# Shaping a nanobody against peptide deformylase

An aspartate projects from a loop of *Syntrophomonas wolfei* peptide deformylase, offering a binder both a negative charge and a backbone to pair with. It was part of the site addressed by the nanobody (VHH) studied here. All structures and binding effects below were predicted by computation, and none was measured in a laboratory.

Target sequence: MSVYQVITVPNDILRGKALPVKEINAGVLRVLDNMRDTMYAADGVGLAAPQIGIPKRMIVVDIGENLLELINPEILKQEGNQLGSEGCLSVPGIVGRVNRAKKVLVKGLDRNGQELNFAAVDLLAKVLQHEIDHLEGILFIDKAIETRIEKL

Starting nanobody: EVQLVESGGGLVQPGRSLTLSCAASGFSFSGFGMGWYRQAPGKQRELVAAIAGSRTYYADSVKGRFTISRDNAKNSIYLQMNSLRPEDTALYYCARLAGFGLRGEPDYWGQGTQVTVSS

The two are predicted to dock like this:
């Protein structure tokens, strides 16, 4: 088990484009495990590899049904709209209102190299869009129609 | 318009149970994480429990005693509070979470419902 420090703005690693995974080897599998452990330690529902300093196209998501691991994820289709608030471990203290597709069709590879192709809606769709944006160097604050500093 | 309406608070004796409810409206409920916060007199608000999808989080002080749940068909979350202690006395707030984590920062709050635990 290895939990990494989540990288935060203004670190330029978050703005780079992640590179495709060409081979699913032991190193890639170890990164997936580290991402899972980091996500759970932060009580998060999603994490992208650039957030732990790995410029590869890898994301993990778990909204309570099962752990979803995607290598080289791609959004194939987007439908509808949902406007909601987002925050990010990599942009601490900032909340933004972001418009996302309500439904997305996503493909990618699992840890075994098997192709996944599935539809996601609501929260899962928001999380997938958010995490895939990280692979393009896009943060939610780039898409927010308004932002605010969180207070307690 | 986002609305969060808590209910179920009251005065109870130590060791008893209460269930809090929060009815939500004005947004796509299933697309958001939700939480219960509480504020005791003279203290800052603290996260008690959170739920996103079916993932849950509990503060250490309530683990094993409190249970958060949600019913997307009723646009509601609940907090079952068992084995209540005087230190659980607080104003309890329903909150909608802005982030994707279970400890995301709230963007909307309810009015609060008072829970008082005393002899």
């Amino acid at each position: 088990m290895s939990v990494y420090q989540v990288i935060t703005v203004p670190n330029d690693i978050l703005r780079g484009k992640a590179l495709p995974v060409k081979e699913i080897n032991a190193g890639v599998l170890r990164v997936l495990d580290n991402m899972r452990d980091t996500m759970y330690a932060a009580d998060g529902v999603g994490l992208a590899a650039p957030q732990i300093g790995i410029p590869k196209r890898m994301i993990v998501v778990d909204i309570g049904e099962n752990l979803l691991e995607l290598i080289n994820p791609e959004i194939l289709k987007q439908e509808g709209n949902q406007l909601g608030s987002e925050g990010c471990l990599s942009v601490p203290g900032i909340v933004g209102r972001v418009n996302r597709a309500k439904k997305v069709l996503v493909k990618g590879l699992d840890r075994n190299g098997q192709e996944l192709n599935f539809a996601a809606v609501d929260l899962l769709a928001k999380v997938l869009q958010h995490e895939i944006d990280h692979l393009e160097g896009i943060l939610f604050i780039d898409k927010a129609i308004e932002t605010r500093i969180e207070k307690l | 318009e986002v609305q969060l309406v808590e209910s179920g608070g009251g005065l109870v004796q130590p060791g008893r149970s209460l269930t809090l409810s929060c009815a939500a409206s004005g947004f796509s409920f299933s697309g958001f994480g939700m939480g219960w916060y509480r504020q005791a007199p003279g203290k800052q608000r603290e996260l008690v429990a959170a739920i996103a999808g079916s993932r849950t989080y509990y503060a250490d002080s309530v683990k094993g005693r409190f249970t958060i749940s949600r019913d997307n068909a009723k646009n509601s979350i609940y907090l079952q509070m068992n084995s209540l202690r005087p230190e659980d006395t607080a104003l309890y707030y329903c909150a909608r979470l802005a982030g994707f984590g279970l400890r995301g920062e709230p963007d909307y709050w309810g009015q609060g419902t008072q829970v008082t635990v005393s002899s």

Numbering is sequential along each chain, and residues belong to the binder unless marked as the target's. At the outset that aspartate, target D43, formed a salt bridge with R103 and a backbone hydrogen bond with L102. Each mutant was compared with its parent, the best design up to that point.

## 1. G99T, E105N and D107Y

In CDR3, G99 grazed target E86 and G87, E105 lay against the like-charged target E150, and D107 hydrogen-bonded to target S85. The mutant ranked worse and was set aside. It could not be placed reliably on the target, so the responsible mutation remained unknown.

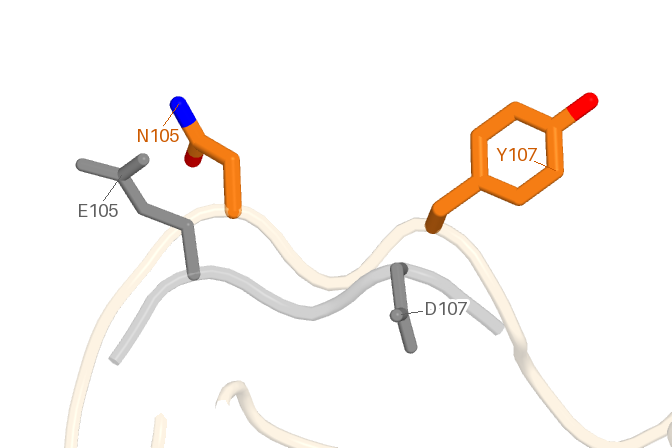
E105N and D107Y, with old side chains gray and new ones orange; target residues, blue in other close-ups, are too distant to appear. Here and below, any dashes link polar atoms that lie close in one sampled model; the text goes by what most predictions agree on, which may be fewer bonds.

## 2. L102H

L102 in CDR3 paired its backbone with that of target D43. The calculation disfavored histidine, and leucine stayed. No dependable binding geometry emerged. Histidine can make the same backbone bond, so side-chain shape or polarity may have mattered.

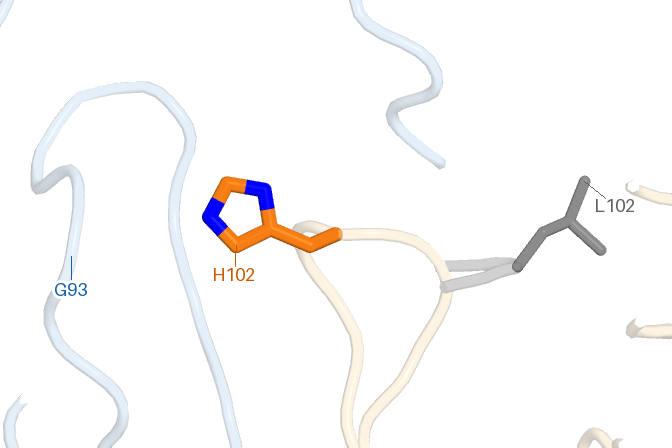
L102H, shown with target G93.

## 3. G31W, F32E and G53I

In CDR1, the G31 backbone bonded to target K126 and F32 rested on target G84, while G53 in CDR2 brushed target I63 and L123. The predicted effect was negative, and the parent was kept. The mutant's placement was uncertain; two bulky replacements for glycine may have crowded the loops.

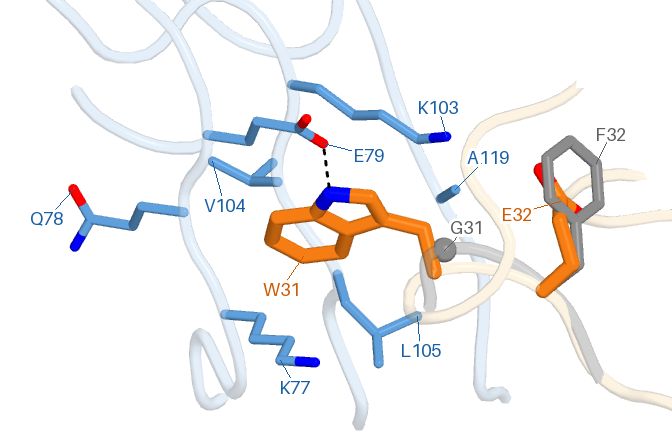
G31W and F32E, with target residues including K77, E79, K103 and L105.

## 4. S54L, A98I and F100W

S54 in CDR2 bonded to the backbone of target I63 and G64. In CDR3, A98 contacted target E86 and V95, and F100 occupied a pocket lined by target V45, E86, L123, K126, V127 and H130. The combination was predicted to be damaging and was dropped. Without a trustworthy complex, crowding by the larger side chains was only a possibility.

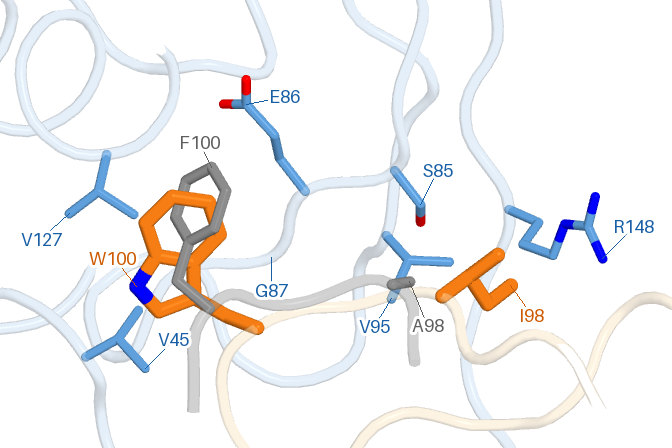
F100W and A98I, with target V45, E86, V95 and V127.

## 5. A52W, A98T and G99L

A52 in CDR2 lightly touched target V45, I63 and L123. A98 paired with the backbone of target E86 and leaned on target V95, while G99 skimmed target E86 and G87. This mutant ranked worse, leaving the parent in place. Its orientation was too uncertain for contacts to explain why.

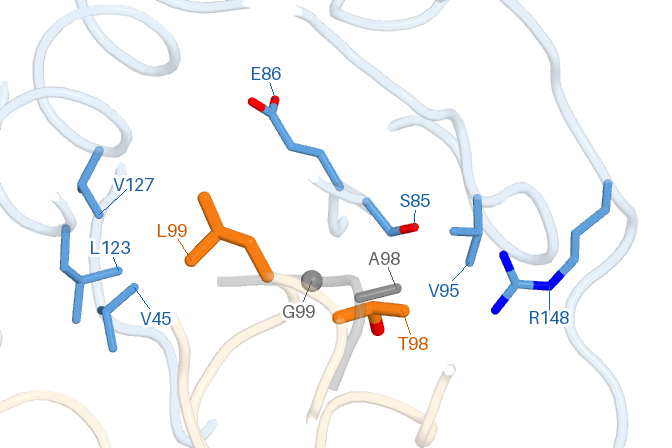
G99L and A98T, with target V45, E86, V95 and L123.

## 6. A52L, F100G and E105P

A52 scarcely reached the target, F100 filled the pocket beside target V45, and E105 faced target E150. The mutant ranked far better and became the parent.

L52 now rested on target I63, and P105 on target V95 and E150, while G100 made only glancing contacts. Framework Y37 and W109 reached target L152, and S54 paired with the backbone of target G64, although CDR1 lost contacts. Proline plausibly relieved charge repulsion, leucine added hydrophobic contact, and glycine may have let CDR3 resettle. Their contributions could not be separated.

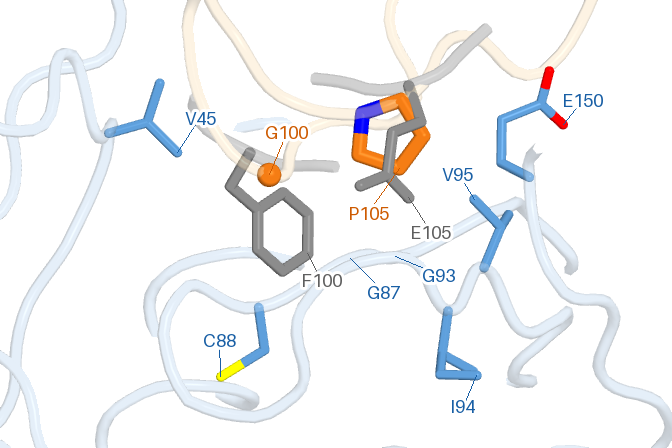
F100G and E105P, with target V45, G87, V95 and E150.

## 7. R55Y

R55 in CDR2 lay against target Y40 and G64 and hydrogen-bonded to the backbone of target G44 and D62. Tyrosine was strongly disfavored, so arginine remained. The mutant had no reliable bound arrangement. Arginine can donate hydrogen bonds to separate carbonyls at once, a bridge that tyrosine probably could not reproduce.

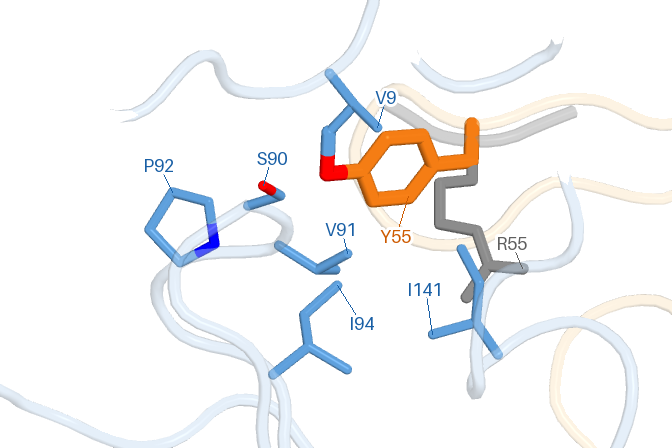
R55Y, with target V9, S90, P92 and I94.

## 8. A98L

A98 in CDR3 sat against target V95. Leucine ranked worse and was not retained. It touched target S85 and E86 as well, but Y37 and W109 left target L152, and L102 stopped resting on target D43. The added bulk seemingly gained local contact by displacing other parts of the binder.

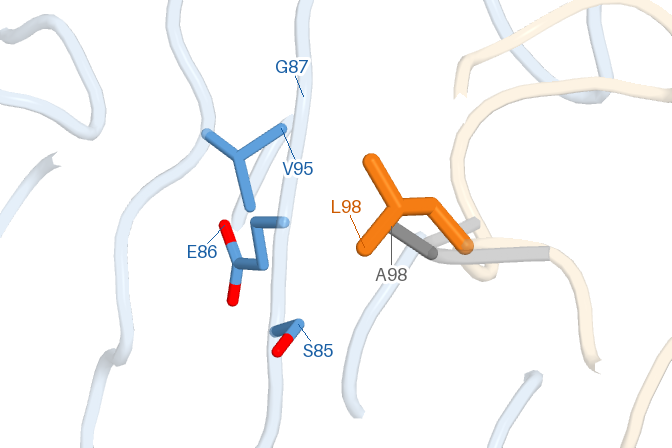
A98L, with target S85, E86, G87 and V95.

## 9. F29V, G99A and G101S

F29 in CDR1 had no consistent partner. In CDR3, G99 grazed target V45 and G87, and G101 brushed target D43, G44 and V45. The combination was predicted to be highly advantageous, and all three mutations were carried forward.

A99 formed backbone hydrogen bonds with target S85 and G87, S101 bonded to the backbone of target D43, and G100 paired with that of target V45. V29 remained uninvolved in steady contact. Replacing two flexible glycines may have settled CDR3 into a shape suited to backbone pairing, though no mutation was tested alone.

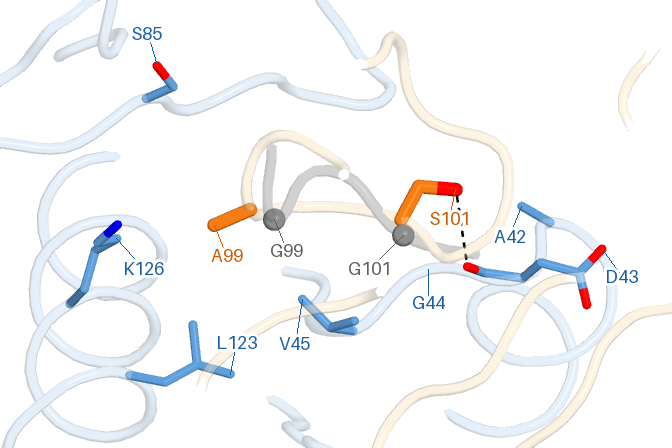
G99A and G101S, with target D43, G44, V45 and S85.

## 10. A99Y, P105K and P106F

Within CDR3, A99 paired with target S85 and G87, P105 rested on target V95 and E150, and P106 touched target E150 and bonded through its backbone to target R148. The mutant ranked far worse and was discarded.

Y99 kept its backbone bonds, entered the pocket once held by F100 and bonded to target E131. K105 made a salt bridge with target E150. However, F106 lost the bond to target R148, and Y37, L52 and A98 each lost packing. Burying tyrosine or removing both rigid prolines may have cost more than the new contacts returned.

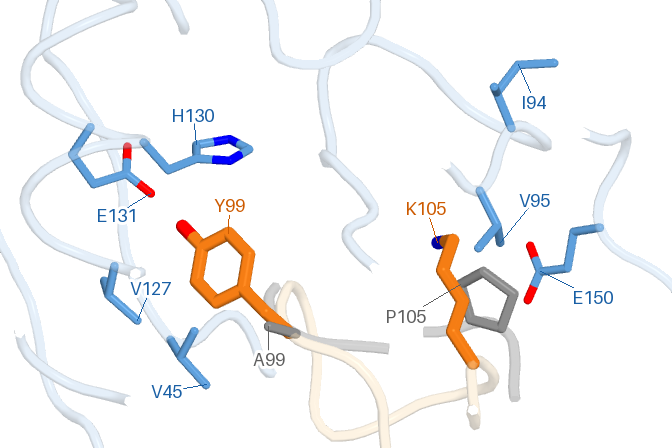
A99Y and P105K, with target V45, H130, E131 and E150.

## 11. G31V

G31 in CDR1 only just reached target L123. The predicted effect was negative, so glycine stayed. Valine made the same faint contact, W109 left target L152, and R96 approached the like-charged target R97. These indirect costs may have outweighed new contacts from P106 and D107.

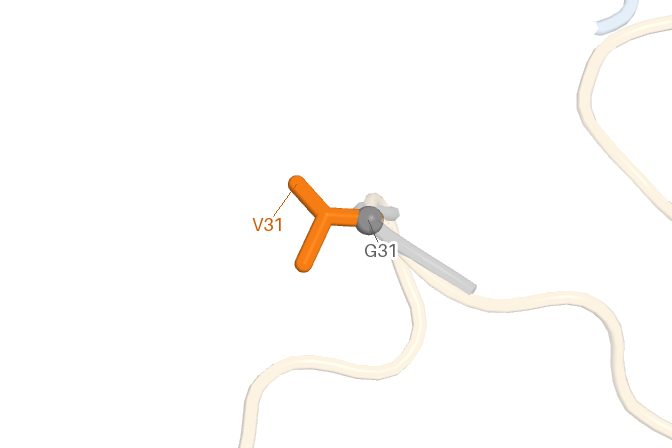
G31V, with no target residue near enough to draw.

## 12. G33I, A99I and G100M

G33 in CDR1 had no steady contact, A99 paired with target S85 and G87, and G100 paired with target V45. The mutations were predicted to be tolerated, ranking about level with the parent, which was kept.

I33 brushed target V45. The backbone bonds survived, while I99 reached target E86, L123 and V127, and M100 touched target V45, G87, V127 and H130. Packing lost at Y37, L52 and A98 perhaps offset these gains.

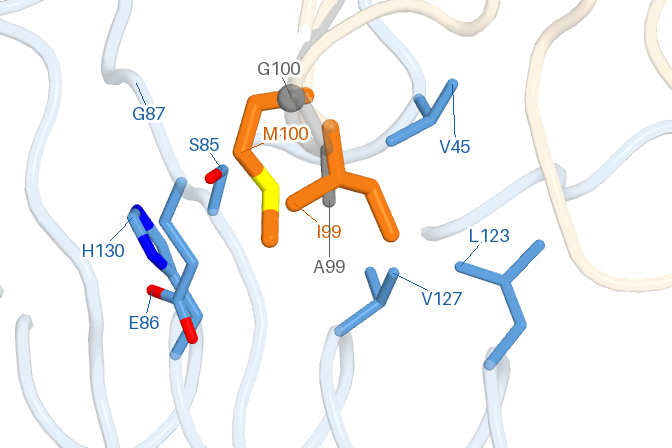
A99I and G100M, with target V45, L123, V127 and H130.

## 13. A99G, G100L and P105E

A99 and G100 supplied backbone bonds to target S85, G87 and V45, and P105 lay on target V95 and E150. The calculation disfavored this mutant, and it was dropped.

G99 lost its backbone bonds, whereas L100 kept its own and added packing. E105 gained a salt bridge with target R148 but sat beside the negative target E150. Renewed flexibility and repulsion were both plausible causes.

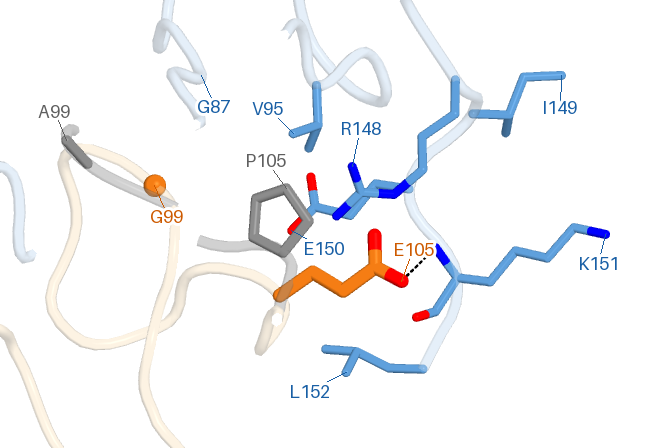
P105E and A99G, with target G87, V95, R148 and E150.

## 14. G33I

G33 in CDR1 still lacked a consistent target partner. Isoleucine alone ranked slightly better and entered the parent. It merely grazed target V45, while S101 gained a bond to the backbone of target A42. L52 lost contact with target V45, and W109 with target L152. This exchange did not clearly explain the small gain.

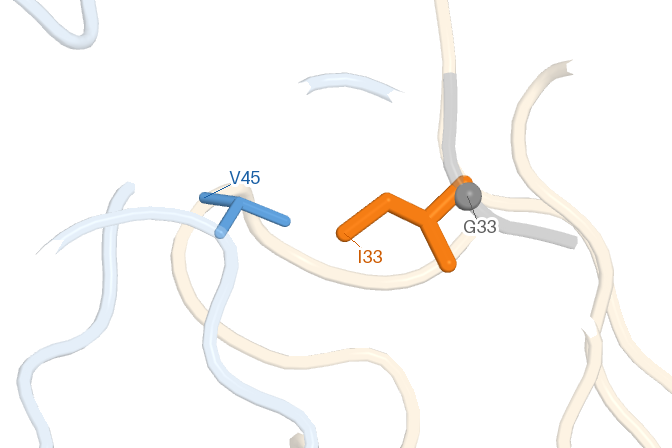
G33I, with target V45.

## 15. Y57H, G100Y and P106F

Y57 in CDR2 brushed target D43, G100 paired with target V45, and P106 contacted target R148 and E150. The set was predicted to be damaging and was not adopted.

Yet H57 hydrogen-bonded to target D43, Y100 lay on target G87, C88 and L89, and the backbone bonds at 100 and 106 persisted. New salt bridges even appeared, although A98 and D107 lost some packing. The contacts offered no clear explanation.

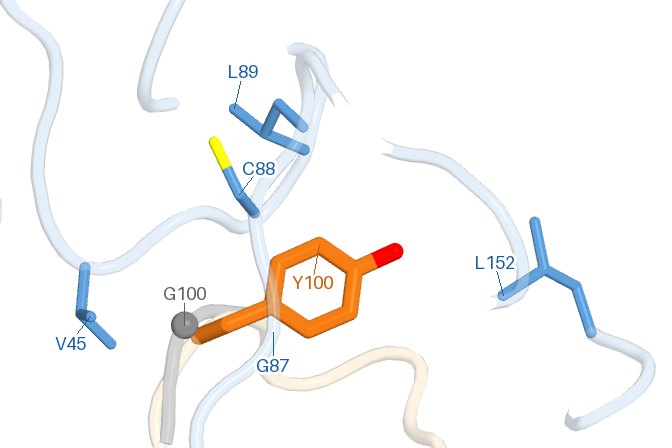
G100Y, with target V45, G87, C88 and L89.

## 16. F32Y, A99L and G104S

Neither F32 in CDR1 nor G104 in CDR3 steadily touched the target, while A99 paired with target S85 and G87. The ranking was essentially unchanged, and the parent stood.

Y32 skimmed target K126, and S104 found no partner. L99 kept its backbone bonds and contacted target E86, L123, K126 and V127. S101 and R103 lost bonds to the backbone of target A41 through D43, possibly cancelling that gain.

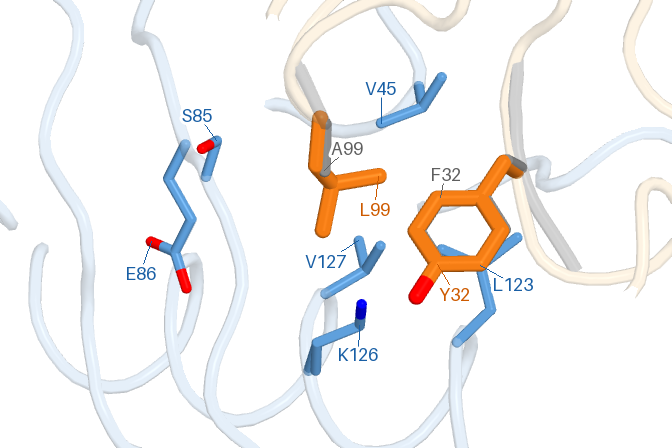
A99L and F32Y, with target E86, L123, K126 and V127.

## 17. I33T, A99I and P105E

I33 grazed target V45, A99 paired with target S85 and G87, and P105 rested on target V95 and E150. The mutant ranked worse and was set aside.

T33 had no steady contact, I99 extended into the pocket with its backbone bonds intact, and S101 lost its bonds to target A42 and D43. E105 again lay beside target E150, making charge repulsion a reasonable suspect.

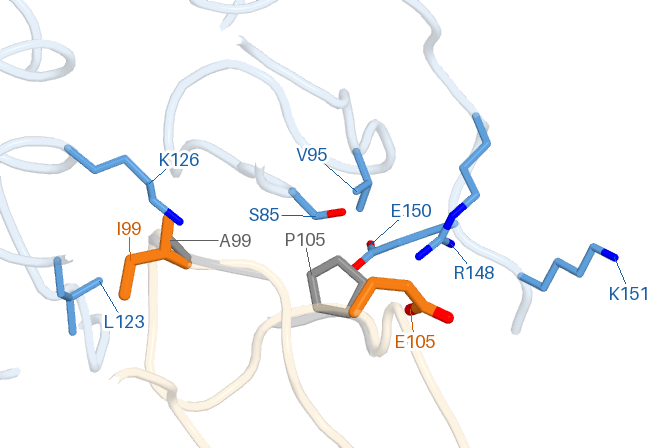
A99I and P105E, with target S85, V95, L123 and E150.

## 18. A99I

A99 held target S85 and G87 through its backbone. Isoleucine alone was predicted to be neutral, so alanine remained. I99 preserved those bonds and touched target V45, E86, L123 and V127, while L52 lost contact with target L123. Filling this pocket apparently brought no net benefit. The result also pointed to I33T, P105E or both as the liability in the preceding mutant.

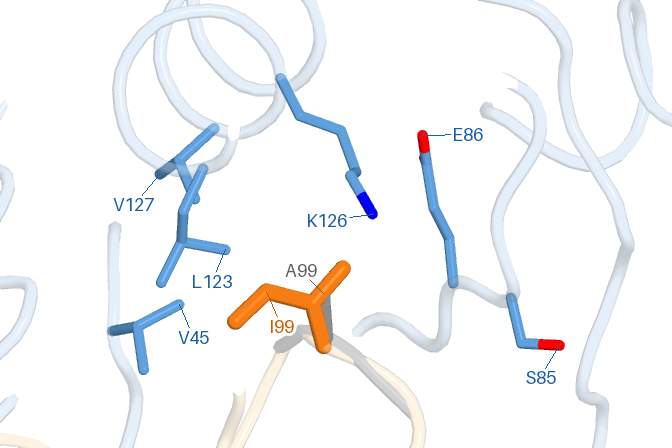
A99I, with target V45, E86, L123 and V127.

## What this target wants from a binder

The best design was mutant 14, carrying F29V, G33I, A52L, G99A, F100G, G101S and E105P. It ranked far better than the start and had a confidently predicted interface.

Final sequence: EVQLVESGGGLVQPGRSLTLSCAASGFSVSGFIMGWYRQAPGKQRELVAAILGSRTYYADSVKGRFTISRDNAKNSIYLQMNSLRPEDTALYYCARLAAGSLRGPPDYWGQGTQVTVSS

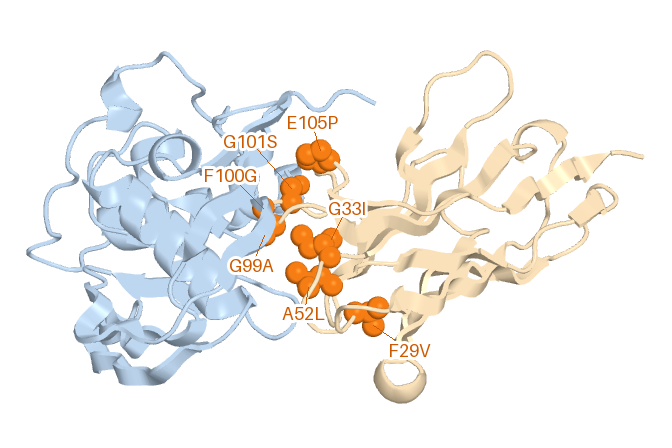
The final complex, with the target pale blue, the binder pale orange and side chains that differ from the start as orange spheres.

The predictions favored a CDR3 that hydrogen-bonded to the target's backbone using small residues. A99 paired with target S85 and G87, G100 with target V45, and S101 with target A42 and D43, while a compact A98 fitted against target V95. L102 and the positive R103 held target D43, and D107 bonded to target S85. Prolines at 105 and 106 provided uncharged packing beside target E150.

Outside CDR3, the favored design used arginine at 55 to bridge the backbone of target G44 and D62, and serine at 54 to bond with target G64. Hydrophobic L52 covered target I63 and L123, aromatic Y37 met target L152, and isoleucine at 33 gave a slight predicted benefit.

The calculation disfavored valine at 31, tyrosine at 55, leucine at 98 and histidine at 102, each tested alone. It also disfavored combinations that introduced a charge at 105, phenylalanine at 106 or an aromatic ring at 99 or 100. Larger aliphatic side chains at 99 were tolerated in the later parents without improving them. Overall, the predictions favored preserving the backbone hydrogen bonds and gave little reward for additional bulk in the pocket.